Side-chain preferences of a minibinder against a DUF559 domain-containing protein

A tryptophan projecting from a helix was the most distinctive residue of the site on the target, a DUF559 domain-containing protein from Pseudomonadota. Around it lay another tryptophan, histidines and arginines, which a 64-residue minibinder faced with its second and third helices. All structures and binding outcomes described here were computed, not measured.

Target sequence: MASLDRFRRNASRRLRSDSTDWERKLWAHLWRIPLKHGHFRRQAPIGKYIVDFACHTLKLVIEIDGAQHNQDANLQRDAERDRWLSSQGYRVVRFTNDDVKHQINAVLDTIYAVVEERRLFKGDR

Starting binder sequence: SKAERLIKKLERILAKGKANGGKFEGIDEAVDAFHEFLRESPDPKEKKEVSRAMEALIDAVESQ

Computed backbone of the complex, before any changes:
Amino acid sequence: MASLDRFRRNASRRLRSDSTDWERKLWAHLWRIPLKHGHFRRQAPIGKYIVDFACHTLKLVIEIDGAQHNQDANLQRDAERDRWLSSQGYRVVRFTNDDVKHQINAVLDTIYAVVEERRLFKGDR
Amino acid sequence: SKAERLIKKLERILAKGKANGGKFEGIDEAVDAFHEFLRESPDPKEKKEVSRAMEALIDAVESQ
Repeated sequence: MASLDRFRRNASRRLRSDSTDWERKLWAHLWRIPLKHGHFRRQAPIGKYIVDFACHTLKLVIEIDGAQHNQDANLQRDAERDRWLSSQGYRVVRFTNDDVKHQINAVLDTIYAVVEERRLFKGDR
Repeated sequence: SKAERLIKKLERILAKGKANGGKFEGIDEAVDAFHEFLRESPDPKEKKEVSRAMEALIDAVESQ
């Protein structure tokens, strides 16, 4: 009984750790993106959703999607979420776990480009 | 100062992780504290010093 309980706790902890490792890695690097105003926030509430990262000043959302998001029901929920966020003026940028794991500099370059585009579009020089 | 305290925290985490076979503890809290420090609009010299300590810690964690 005790070993089964330990196995369940370890399995649950391992699954959560794997899912959040790449979120934590991106958070550890996200400060490198210069923001003239505002700040990135992690686990940010927007309406009924909690997004991985947000900059509210630029209305920018950054999401890290794992491979398990390939099921049709998950794709439909993600599309509904994205449409709602867009209706509130947010731009959503998505990366995979592999992107963060293997291509962190490319991820940061992409985010930087989007931040600059949003800044110019919003009239923030 | 807040910058000096944060640097000491980052250096302690780095030293402990190196002594612990490259297993680092307290990284999430350190990264959160660094983001909070940056939100307070620190002067450029302090920002540079703390950022250098944060880079050293991140490099060590990721070289595992």

In the starting complex, that tryptophan, W31, was surrounded by binder residues F34, H35 and L38 of helix 2 and S51, E55 and I58 of helix 3. Binder V31 rested on target W27 and A28, while binder D28, D32 and E55 formed salt bridges with target R24, R42 and R32, respectively. Each design was made from, and compared with, the best one so far, termed the reference.

Design 1. Predicted binding deteriorated sharply after H35L. The helix 2 histidine had lain against target W27 and W31 and hydrogen-bonded to the backbone of W27. A leucine side chain cannot form that bond, which may explain why no reliable binding arrangement emerged.

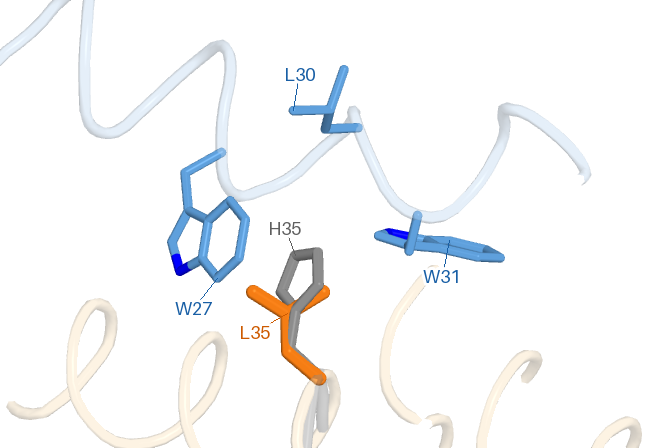
H35L overlaid on the earlier design's pose, with the old side chain in gray, the new one in orange and target W27, L30 and W31 in blue. Throughout, dashed lines are the polar contacts of just the one model drawn; the text follows the consensus of the predictions, so the two can differ.

Design 2. Our model estimated that R39F left binding essentially unchanged, and it was not adopted. The helix 2 arginine had touched target H39 and R41 and hydrogen-bonded to the backbone of target F40. Phenylalanine kept the packing but removed both the bond and a positive charge beside R41, effects that perhaps offset each other.

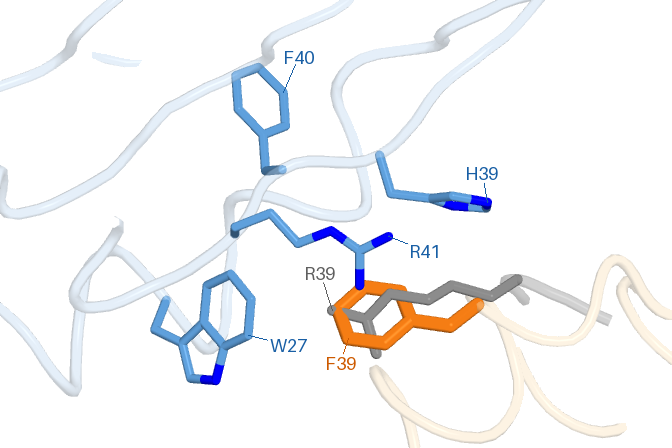
R39F with target W27, H39, F40 and R41.

Design 3. Per the model, H35K moved binding far below the reference. The binder could no longer be placed with confidence. Although lysine can donate hydrogen bonds, its flexible, charged chain was probably a poor replacement for a flat ring against the target tryptophans.

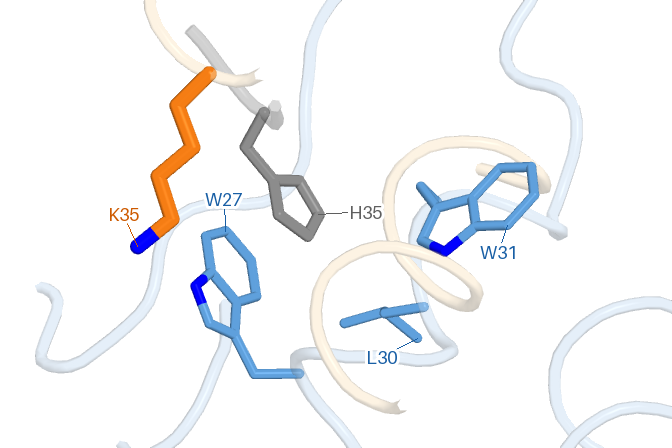
H35K overlaid on the earlier design's pose, with target W27, L30 and W31.

Design 4. L38K was predicted to be detrimental to binding. Leucine had given helix 2 a nonpolar contact with target W31, and with lysine the geometry of the complex became uncertain. The cost of partly burying a charge beside the indole ring was a plausible cause.

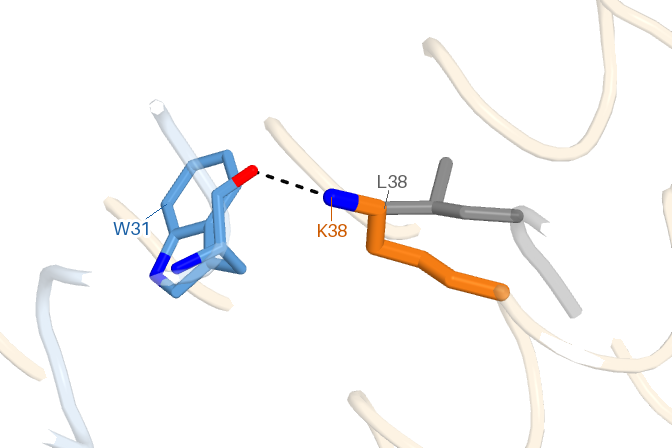
L38K with target W31.

Design 5. Modelled binding fell steeply after H35Q, and no dependable pose was obtained. Glutamine can mimic some of the hydrogen bonding of histidine but has no ring, suggesting that polarity alone was insufficient beside target W27 and W31.

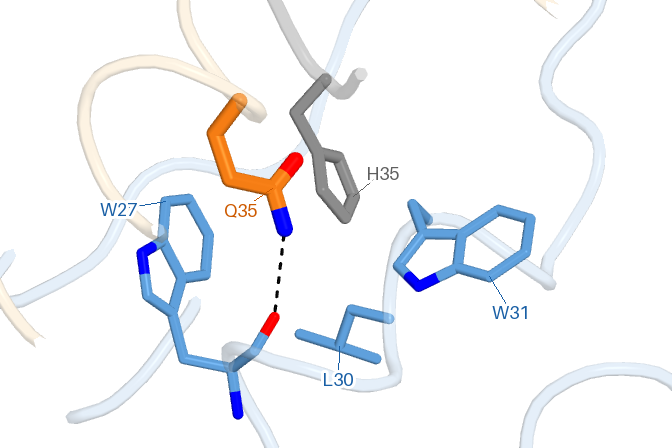
H35Q with target W27, L30 and W31.

Design 6. Our model estimated that E62Q greatly diminished binding. The helix 3 glutamate had leaned on target H29 and hydrogen-bonded to it, whereas the variant had no well-defined placement. Because the two side chains are nearly the same size, the result pointed to a need for the carboxylate, a stronger hydrogen-bond acceptor than the amide.

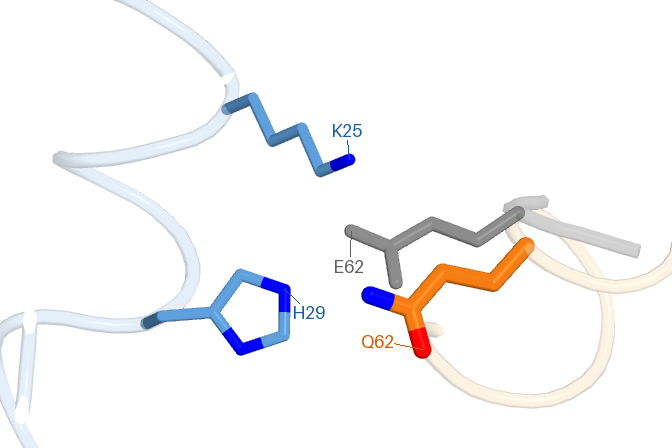
E62Q with target K25 and H29.

Design 7. Per the model, R39N moved binding upward, and this design became the reference. Asparagine still touched target H39, but gave up the bond to target F40 and no longer approached target R41. Relief of charge repulsion may have helped, yet phenylalanine had also removed the charge without gain, so the smaller size or polarity of asparagine probably mattered too.

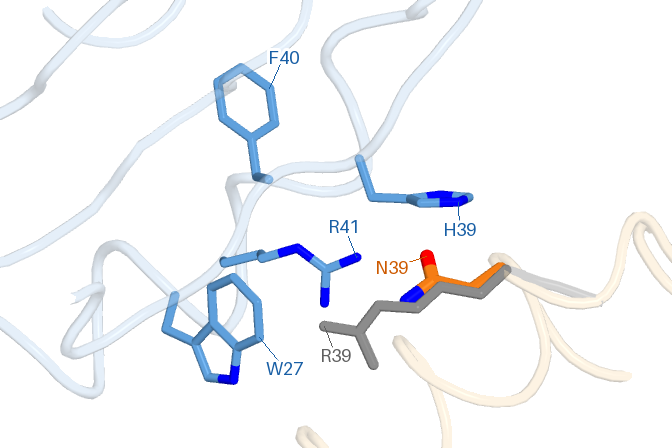
R39N with target W27, H39, F40 and R41.

Design 8. F34H was computed to be beneficial and was carried forward with R39N. Both the old and the new ring at this helix 2 position lay against target W31. Histidine is smaller and more polar, but the contacts did not explain its advantage.

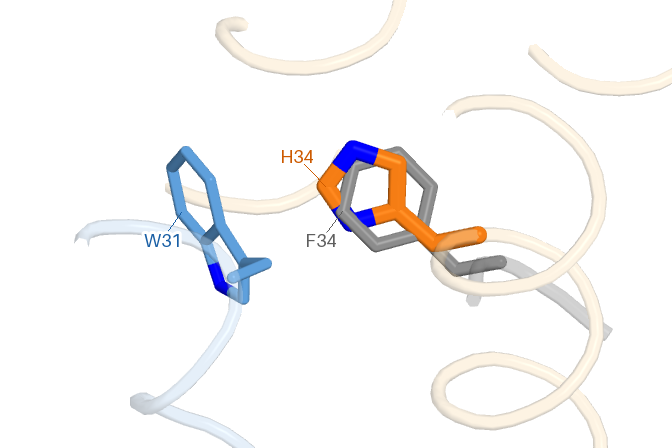
F34H with target W31.

Design 9. Predicted binding deteriorated after H35W. In the reference, the histidine contacted target W27, L30 and W31. Tryptophan preserved these contacts and the backbone hydrogen bond, and also reached target F40. However, the binder shifted and its E55 lost the salt bridge to target R32, suggesting that the larger ring fitted only at a cost elsewhere.

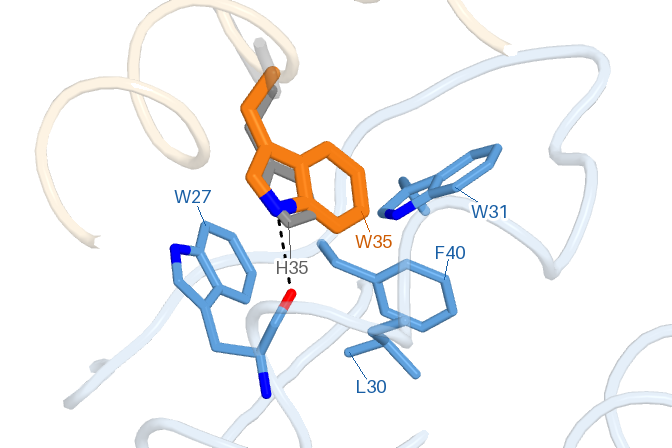
H35W with target W27, L30, W31 and F40.

Design 10. Our model estimated that S51W weakened binding severely. Like the serine, tryptophan touched target W31 from helix 3, but the salt bridge between binder D32 and target R42 disappeared. The added bulk may have kept the helices from seating properly around W31.

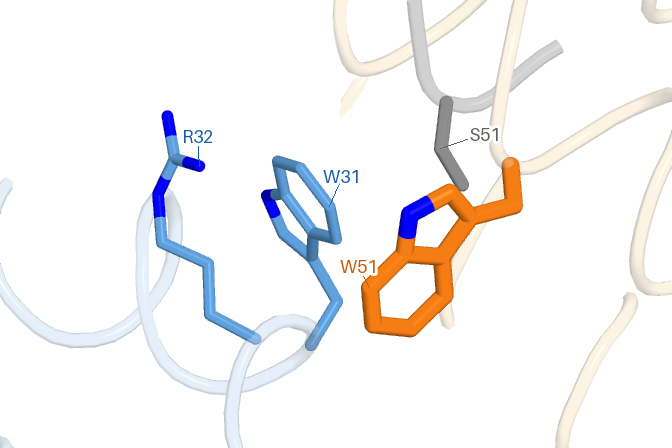
S51W with target W31 and R32.

Design 11. Per the model, binding rose after E55S, which joined F34H and R39N in the reference. On helix 3, the salt bridge to target R32 gave way to a hydrogen bond with the same arginine. A short, neutral side chain may have kept a useful polar contact while paying less to shed water and become ordered.

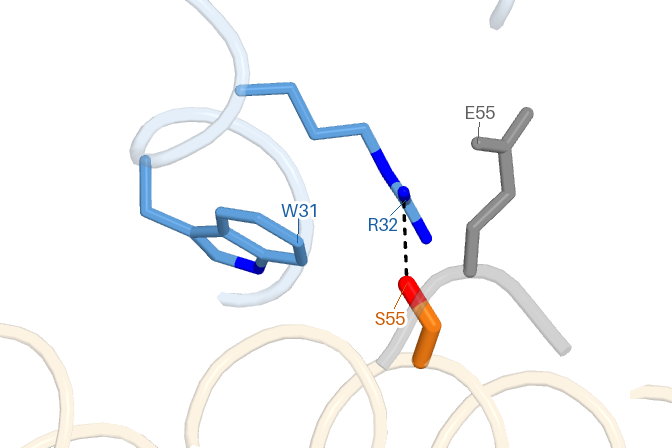
E55S with target W31 and R32.

Design 12. H35Q, repeated in the updated reference, was predicted to be highly detrimental. Glutamine still touched target W27, but lost the backbone hydrogen bond and the packing with target L30 and W31. Binder S55 also lost its bond to target R32. The accumulated substitutions evidently had not made the histidine dispensable.

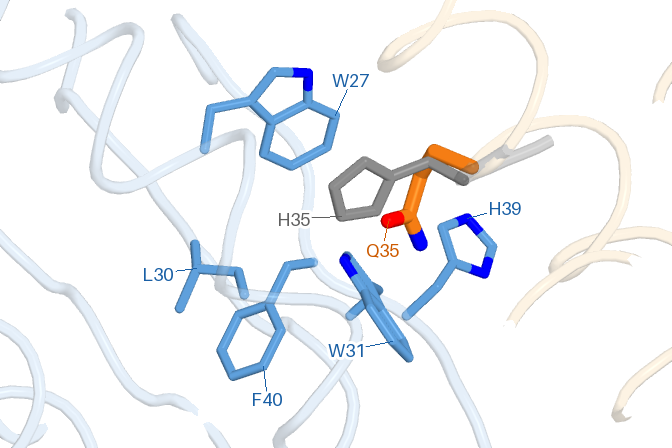
H35Q with target W27, L30, W31, H39 and F40.

Design 13. Computed binding deteriorated greatly after S51L. Leucine remained against target W31, so the contacts offered no direct explanation. Taken with S51W, the result suggested that this position had little room for a large hydrophobic side chain.

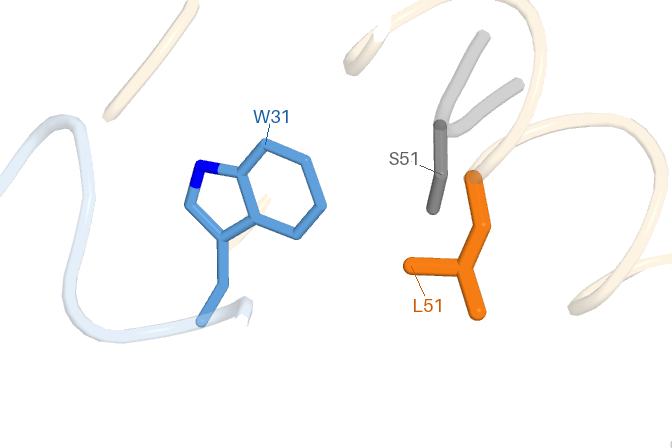
S51L with target W31.

Design 14. Our model estimated that H35S strongly diminished binding. No trustworthy pose remained. Serine was probably too short to reach the backbone of target W27 or to cover target L30 and W31 as histidine had.

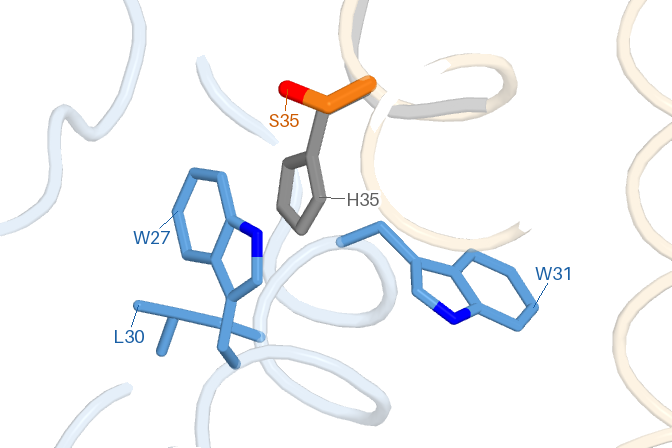
H35S overlaid on the earlier design's pose, with target W27, L30 and W31.

Design 15. Per the model, D28Y moved binding neither clearly up nor down, and the aspartate was retained. A salt bridge from helix 2 to target R24 was exchanged for packing of the tyrosine against that arginine, apparently an interaction of similar value.

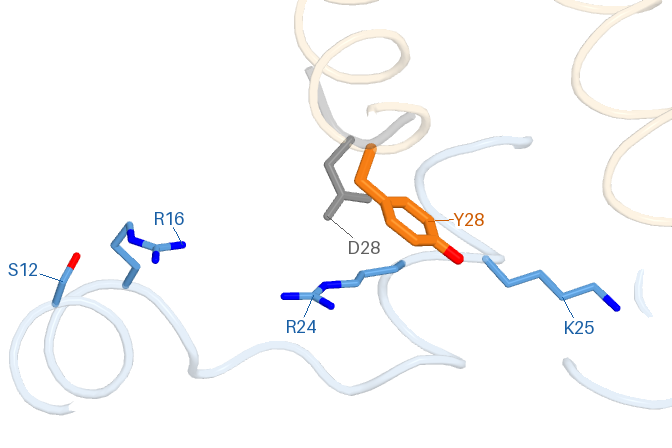
D28Y with target S12, R16, R24 and K25.

Design 16. D32E was predicted to be roughly neutral and was not adopted. In the reference, this helix 2 aspartate hydrogen-bonded to target W27 but no longer paired with target R42. Glutamate kept the bond, added packing with W27 and restored the salt bridge, gains perhaps offset by its greater flexibility.

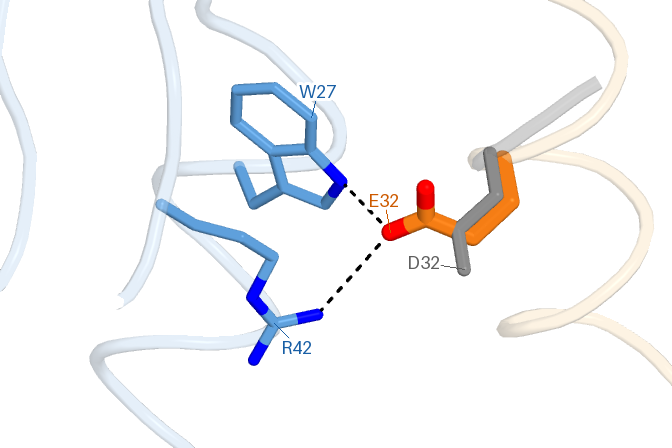
D32E with target W27 and R42.

The best design overall was design 11, which combined F34H, R39N and E55S. Its interface was modelled with confidence, and it was predicted to bind far better than the starting binder.

Final binder sequence: SKAERLIKKLERILAKGKANGGKFEGIDEAVDAHHEFLNESPDPKEKKEVSRAMSALIDAVESQ

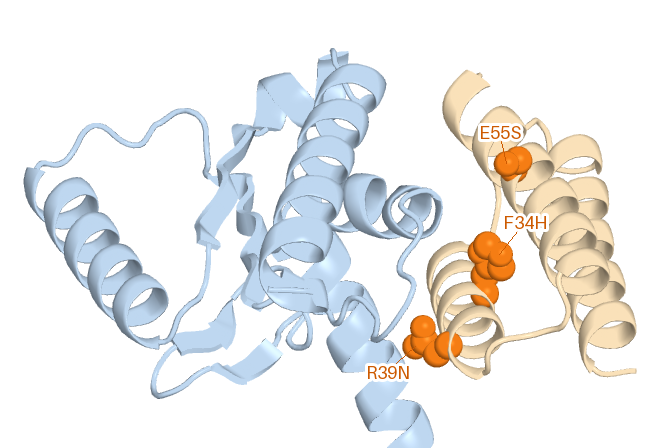
The final complex, with the target in pale blue, the binder in pale orange and the side chains that differ from the start as orange spheres.

Taken together, the predictions favored a binder that enclosed target W31 without crowding it, in the final design through H34, H35, L38, S51, M54 and I58. Binder position 35 called for histidine, whose compact ring combined packing with a hydrogen bond to the backbone of target W27; every replacement tried was predicted to bind worse. Glutamate was strongly preferred to glutamine at binder position 62, opposite target H29, and histidine was preferred to phenylalanine at 34. Short, neutral, polar side chains suited binder positions 39 and 55, facing target H39 and R32, while positions 28 and 32 tolerated the single alternative tried at each. The predictions argued against bulk at binder position 51 and lysine in place of leucine at 38, and against assuming that an extra contact or salt bridge would strengthen binding.